# Nanobody mutations at a strand surface of YqfC

The nanobody covers a patch of the sporulation protein YqfC from *Sporosarcina* that consists mostly of strands rich in leucine, valine and threonine, bordered by loop residues. All structures and outcomes described here are computed predictions, not measurements of binding.

Target sequence: MKKLFALHPSITIDEFNSVRITGNYQLTTLTEQSVSLQTDDYALTIRGEDVTVLELTEQHVYISIIELTEVSIRHKPAEEKLYES

Starting nanobody (VHH): EVQLVESGGGVVQPGRSLRLSCAASGFTFRNSVMHWVRQAPGKGLEWIGYILSEFQKDYNPSLKSLVTISRDDSTNTLYLQMNSLRAEDTAIYYCAKGDNVDPSPEDLEGFDYWGKGTLVTVSS

Predicted structure:
């Protein structure tokens, strides 16, 4: 088995009270009721009564949510990074 | 009630370092995007940078080599470390709470909560 140092990108929602993202990400908006973030290919918005980022490292984020009301996952528009040189 | 109180300003000689503090209350500090902004005499607001965590923070490119933003979530305190200060760094320094990690450079008025500011004067 060959050792690999690259994290495999993933989005995991567990029991409607937590979300874990691995791989490249950047948080864009954070309030007590919502978090928005982007990965290489997707934009996410998560809303709830109480949204808390519990773990945040270079390629991993773990979000805890009380009373989840919305999870939106959208493929990023091709127009933002459509052009290949 | 959200409150932000800056401290640590004063008169400092050119070439010296200074650390500013911002004491936060009235909100869940560890679950927030915090910013530093400054305003030199007779000039507009200049965004310094933001911090979400030690792993996600960024700075105005023109200031990146001179400043470091940090936070201590156990004490609800935001910090700005400034090094090699010059006379042009004389300004009122503000901490601010906003929802977004990257404000428009042309409209920093969009932050919801501001401190009263702390004056830093760099004078020989």
């Amino acid at each position: 088995m060959k050792k690999l140092f690259a994290l495999h990108p993933s989005i995991t929602i567990d029991e409607f009270n937590s979300v874990r993202i691995t791989g490249n990400y950047q948080l864009t908006t954070l309030t007590e009721q919502s978090v928005s973030l982007q990965t290489d290919d997707y934009a996410l918005t998560i809303r709830g009564e109480d949204v808390t980022v519990l773990e945040l490292t270079e390629q991993h984020v773990y979000i805890s949510i009380i009373e989840l009301t919305e999870v939106s996952i959208r493929h990023k528009p091709a127009e933002e990074k459509l052009y290949e040189s | 009630e959200v409150q932000l109180v800056e401290s640590g300003g004063g008169v400092v000689q050119p070439g010296r370092s200074l650390r500013l503090s911002c004491a936060a209350s009235g909100f869940t500090f560890r679950n927030s995007v915090m910013h530093w902004v400054r305003q030199a005499p007779g000039k507009g607001l200049e965004w310094i940078g933001y911090i979400l965590s030690e792993f996600q923070k960024d700075y105005n490119p023109s200031l990146k080599s001179l400043v470091t933003i940090s936070r201590d979530d156990s004490t609800n305190t935001l910090y700005l470390q400034m090094n090699s200060l010059r006379a042009e760094d004389t300004a009122i320094y503000y901490c601010a709470k906003g929802d977004n990690v990257d404000p428009s450079p042309e409209d920093l008025e969009g932050f919801d909560y501001w401190g009263k500011g702390t004056l830093v004067t760099v004078s020989s």

The patch spans target residues Y25 to E32 and most of V51 to E58. Numbering runs sequentially along each chain and follows no antibody scheme. Each candidate is compared with the working design, the best so far, which is initially the starting nanobody.

## N31→G, L52→N, N100→Y and V101→L

Combining N31→G in CDR1, L52→N in CDR2, and N100→Y and V101→L in CDR3 is computed to be unfavorable. Neither this candidate nor the starting nanobody is placed reliably on the target, so contacts cannot explain the result.

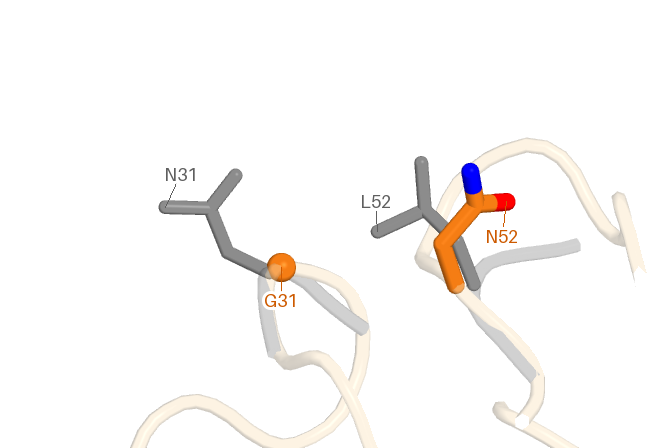
N31→G and L52→N, with the old binder overlaid on the new pose, old side chains gray and new ones orange; target residues, blue elsewhere, are too distant to draw. These views use one predicted model apiece and draw its polar contacts as dashes; the discussion ignores those that don't recur across predictions.

## G98→E and N100→D

The CDR3 pair G98→E and N100→D is also computed to be unfavorable. It adds negative charge on both sides of binder D99 and removes a flexible glycine, but without a dependable pose the cause remains open.

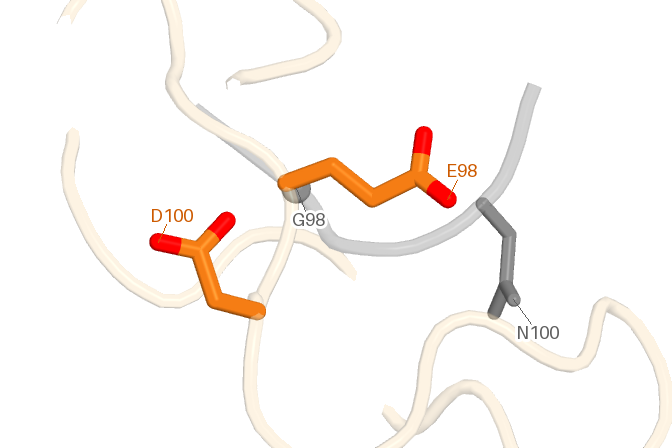
N100→D and G98→E, with the old binder overlaid on the new pose and no target residue near enough to draw.

## N100→T

Alone, N100→T is computed to be about neutral. Exchanging an amide for a branched hydroxyl side chain in CDR3 leaves the placement uncertain, and the starting nanobody is retained.

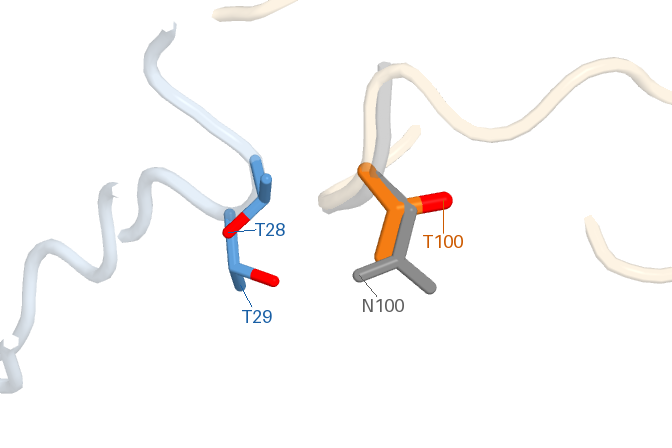
N100→T beside target T28 and T29.

## F27→Y, T28→S, R30→L and Q56→Y

A candidate with F27→Y, T28→S and R30→L in CDR1 and Q56→Y in CDR2 is computed to be unfavorable. Its pose is again too uncertain to interpret, and no single mutation can be blamed.

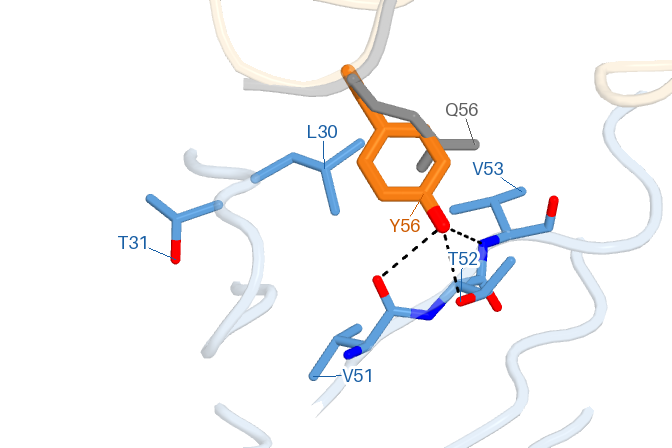
Q56→Y near target L30, T31 and V51 to V53, with the old binder overlaid on the new pose.

## V33→I

In CDR1, V33→I is computed to be strongly favorable. The nanobody now takes a credible pose, with I33 resting against target T29 and L30. Isoleucine keeps valine's branching and adds a carbon, which plausibly lets it reach the nonpolar parts of this strand. The mutation enters the working design.

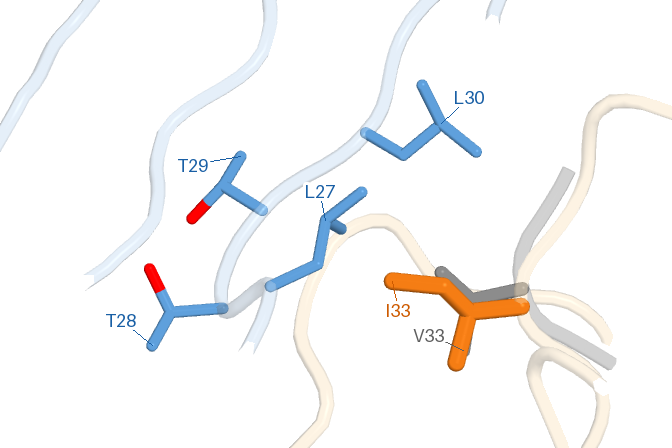
V33→I with target L27, T28, T29 and L30.

## S32→F and D99→E

Together, S32→F in CDR1 and D99→E in CDR3 are computed to be strongly unfavorable. In the working design, S32 grazes target L30, while D99 makes a main-chain hydrogen bond with that leucine and lies against target T31. The candidate has no reliable pose. Phenylalanine may crowd the strand, although its effect is not isolated.

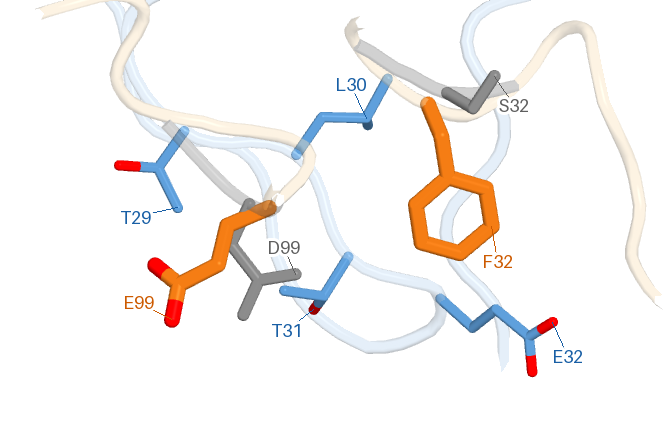
D99→E and S32→F, overlaid on the earlier design's pose, with target T29 to E32.

## S53→A and F55→W

The CDR2 mutations S53→A and F55→W are computed to be favorable. A53 gives up serine's marginal contact with target L56. W55 keeps phenylalanine's packing against target T57 and E58, extends it to L56 and hydrogen-bonds to target Y25.

Elsewhere, binder N31 gains contact with target L56, and binder I33 shifts from target T29 and L30 to L27. Broader coverage by the indole ring may help, but the two mutations cannot be separated. Both are carried forward.

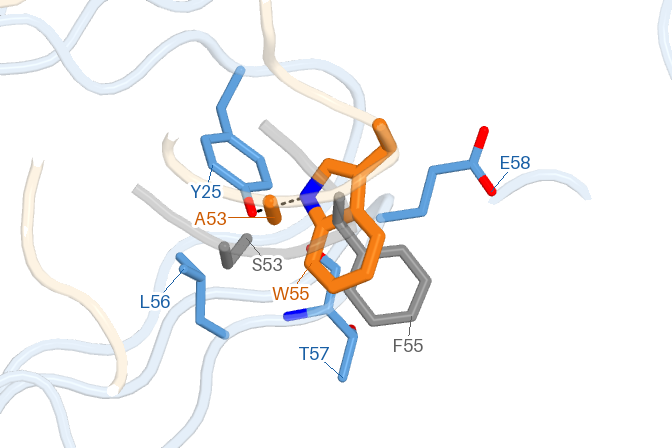
F55→W and S53→A with target Y25, L56, T57 and E58.

## W55→V and N100→T

Pairing W55→V with N100→T is computed to make little difference. V55 loses the bond to target Y25 but still reaches L56, T57 and E58. T100 packs against target T29, where asparagine made a hydrogen bond.

Binder N31 leaves target L56 for L30, T52 and the backbone of V51, while binder I33 loses target L27. These gains and losses may offset one another, and the working design stands.

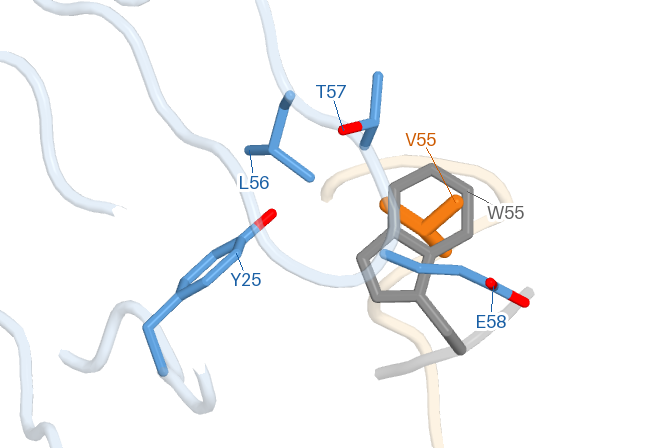
W55→V with target Y25, L56, T57 and E58.

## N31→W, Y50→L, D99→T and V101→I

The set N31→W, Y50→L, D99→T and V101→I is computed to be strongly unfavorable. Beforehand, N31 bonds to the backbone of target V53, Y50 in CDR2 skims target Q26, and D99 and V101 pair with the main chain at target L30 and T28. Afterward, no trustworthy pose remains. Tryptophan may be too bulky at position 31, though any of these mutations could contribute.

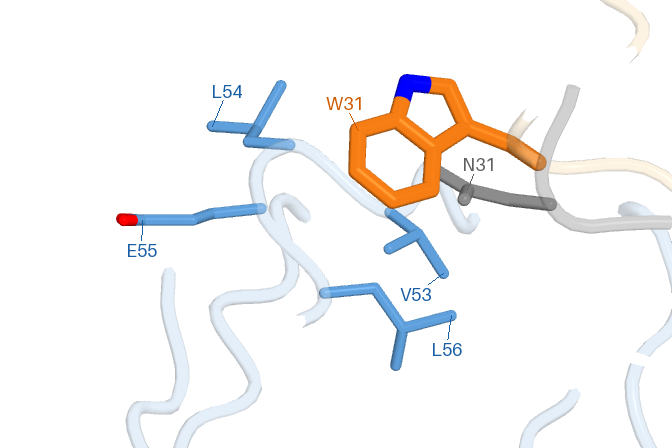
N31→W with target V53 to L56.

## N31→S, L52→I, W55→F and N100→T

With N31→S, L52→I, W55→F and N100→T, the computed outcome is favorable. S31 keeps the hydrogen bond to the backbone of target V53 and packs against that valine instead of L56. I52 holds target L27 but releases L56. F55 covers target L56 to E58 without the bond to Y25, and T100 trades a hydrogen bond to target T29 for packing.

Binder I33 also returns from target L27 to T29 and L30. The side chains may fit the strands better as a group, and all four mutations join the working design.

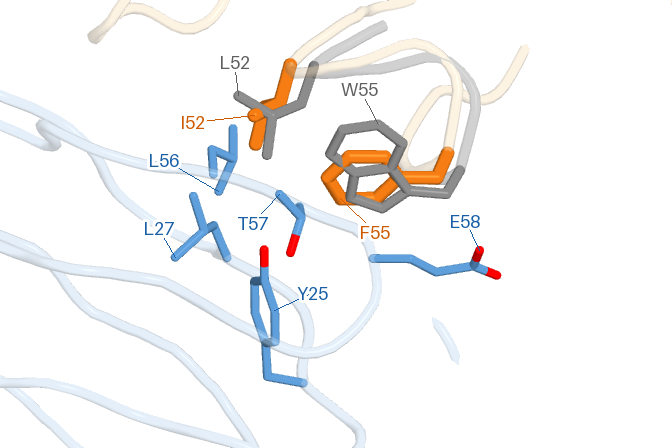
W55→F and L52→I with target Y25, L27 and L56 to E58.

## F55→V

On its own, F55→V is computed to be strongly unfavorable. Valine still meets target L56 and T57 but no longer reaches E58. The earlier, neutral V55 candidate kept that contact in a different sequence background. This suggests that spanning the whole segment matters, and that a ring does so more dependably than a short side chain.

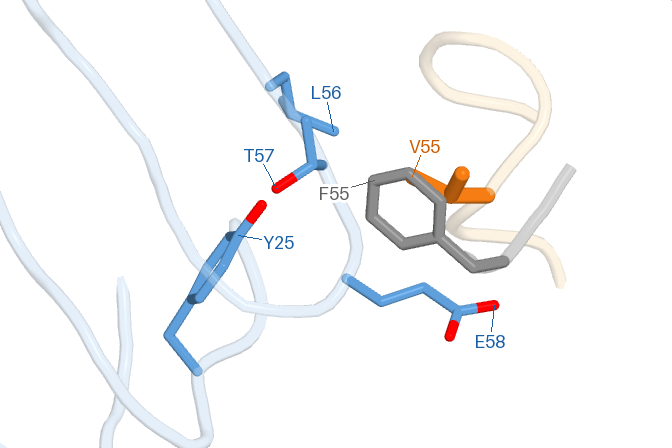
F55→V with target Y25, L56, T57 and E58.

## I33→Y and Q56→F

Introducing I33→Y and Q56→F is computed to be highly unfavorable. I33 had packed against target T29 and L30, while Q56 lay along target Q26 and L27 and bonded to the L27 backbone. The candidate cannot be placed with confidence. Either ring could be too large, and phenylalanine also lacks glutamine's hydrogen-bonding amide.

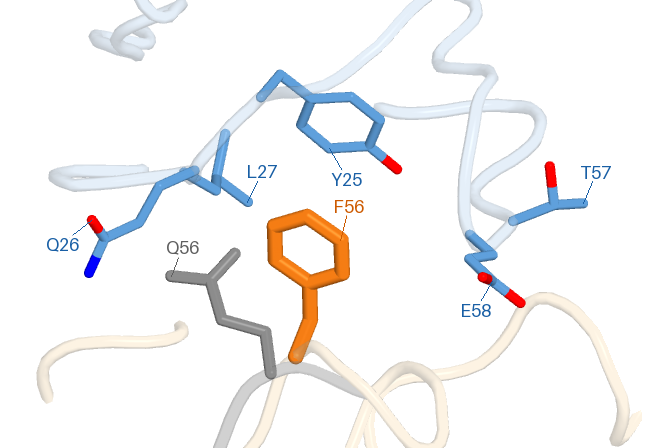
Q56→F with target Y25 to L27, T57 and E58.

## R30→W, S31→T, D58→L and D99→E

The combination of R30→W, S31→T, D58→L and D99→E is computed to be strongly unfavorable. W30, like arginine, only brushes the target strand around V53 and L54, and L58 in CDR2 just reaches target S85. T31 stays against target V53 but loses the bond to its backbone, whereas E99 keeps aspartate's contacts.

The pose shifts, bringing binder A53 against target L56 and letting binder T100 bond to the backbone of target T28. The shift or the lost bond may outweigh these gains.

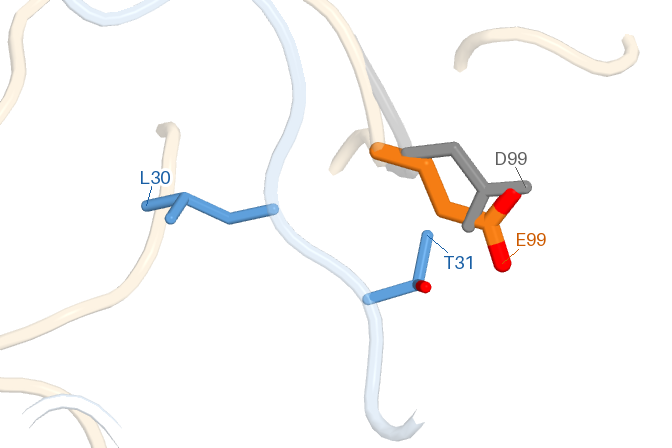
D99→E with target L30 and T31.

## D99→I

The computed effect of D99→I is roughly neutral, and it is not adopted. Isoleucine preserves both the main-chain hydrogen bond with target L30 and the packing against T31. Since that bond uses only backbone atoms, the negative charge appears dispensable here.

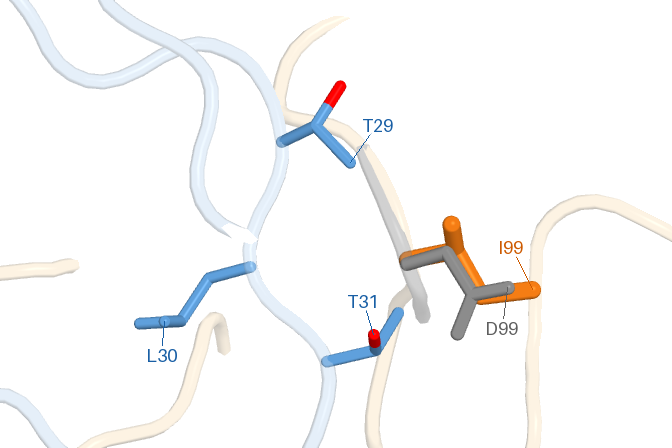
D99→I with target T29, L30 and T31.

## F55→V and S104→P

When F55→V accompanies S104→P in CDR3, the result is computed to be strongly unfavorable. V55 again falls short of target E58, although binder A53 gains contact with target L56. Neither residue at binder position 104 touches the target steadily. Given its effect alone, F55→V is probably enough to explain the loss.

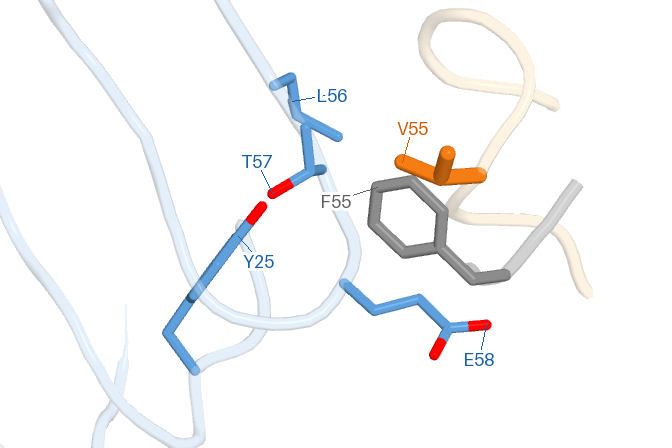
F55→V beside target Y25 and L56 to E58.

## Q56→G and D99→K

A candidate carrying Q56→G and D99→K is computed to be highly unfavorable and has no dependable pose. Glycine removes the side chain that lay along target Q26 and L27, while lysine reverses the charge beside target T31. The tolerance for I99 points toward the loss of Q56 as the cause, but lysine is not tested alone.

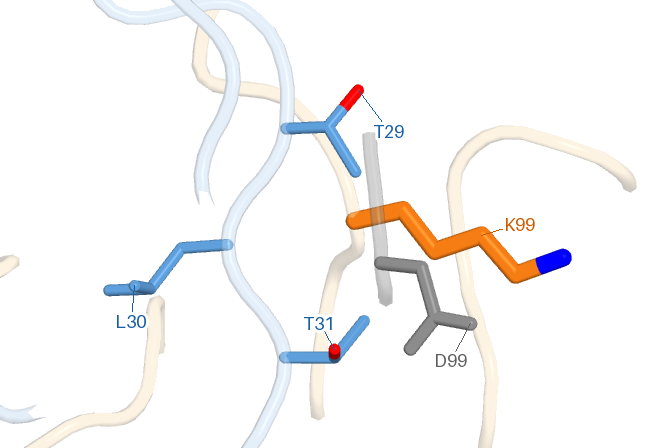
D99→K with target T29, L30 and T31.

## F55→E

The single mutation F55→E is computed to be strongly unfavorable. The ring's packing across target L56 to E58 gives way to an uncertain pose. A carboxylate probably suits this contact poorly, since it is costly to bury and may be repelled by target E58.

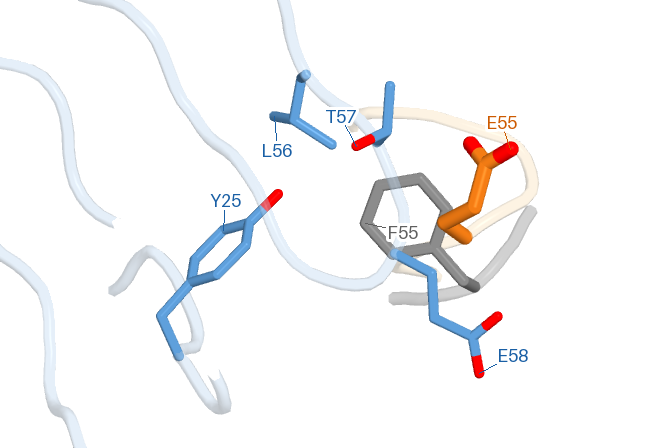
F55→E with target Y25, L56, T57 and E58.

## Y50→A and K97→H

Jointly, Y50→A in CDR2 and K97→H in CDR3 are computed to be strongly unfavorable. K97 forms a salt bridge with target E32, which the shorter, mostly uncharged histidine loses. That is a plausible cause. Binder position 50 has no steady target contact before or after, but removing its ring could also disturb the nanobody's own packing.

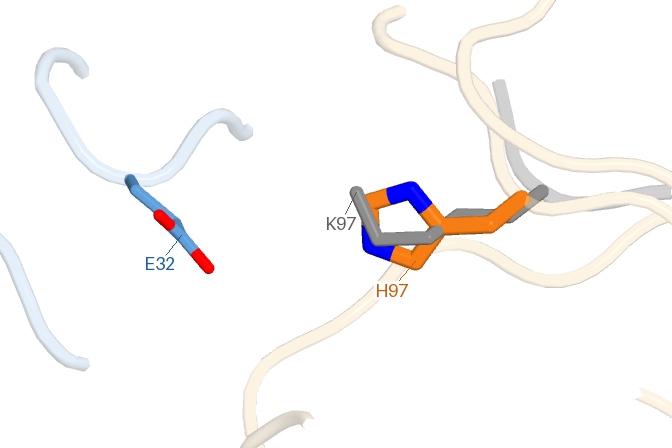
K97→H with target E32.

## What the predictions favor on this surface

The best design carries N31→S, V33→I, L52→I, S53→A and N100→T. Its binding is computed to be far more favorable than that of the starting nanobody, with moderate confidence in the predicted interface.

Best design: EVQLVESGGGVVQPGRSLRLSCAASGFTFRSSIMHWVRQAPGKGLEWIGYIIAEFQKDYNPSLKSLVTISRDDSTNTLYLQMNSLRAEDTAIYYCAKGDTVDPSPEDLEGFDYWGKGTLVTVSS

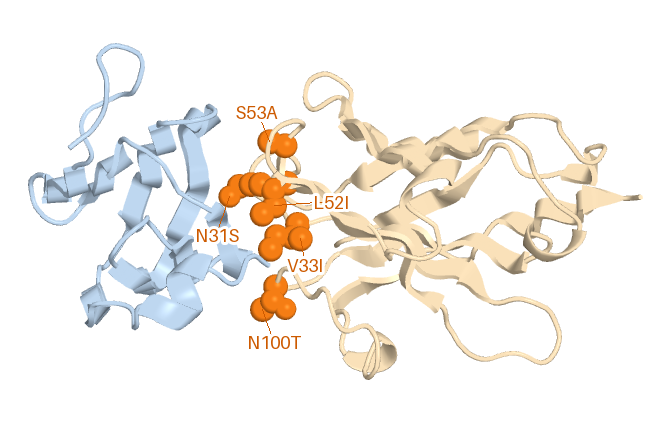
The whole complex, with the target pale blue, the binder pale orange and side chains that differ from the start as orange spheres.

The predictions favor a binder that pairs its backbone with the target strand and packs nonpolar side chains around that pairing. In CDR3, D99 and V101 bond to the main chain of target L30 and T28, with T100 resting against target T29. Position 99 accepts isoleucine as well as aspartate. A long, positive side chain at binder position 97 appears suited to target E32.

In CDR1, isoleucine at position 33, against target T29 and L30, is the only improvement isolated to one mutation. Position 31 appears to suit a small polar residue that keeps the bond to the backbone of target V53. In CDR2, the favored arrangement has an aliphatic residue at 52 against target L27, glutamine at 56 bonding to that leucine's backbone, and an aromatic ring at 55 spanning target L56 to E58.

The predictions argue against glutamate at binder position 55, or a side chain there that fails to reach target E58. With less certainty, because the mutations come in groups, they also disfavor bulky aromatics at binder positions 31 to 33 and the replacement of binder Q56 or K97.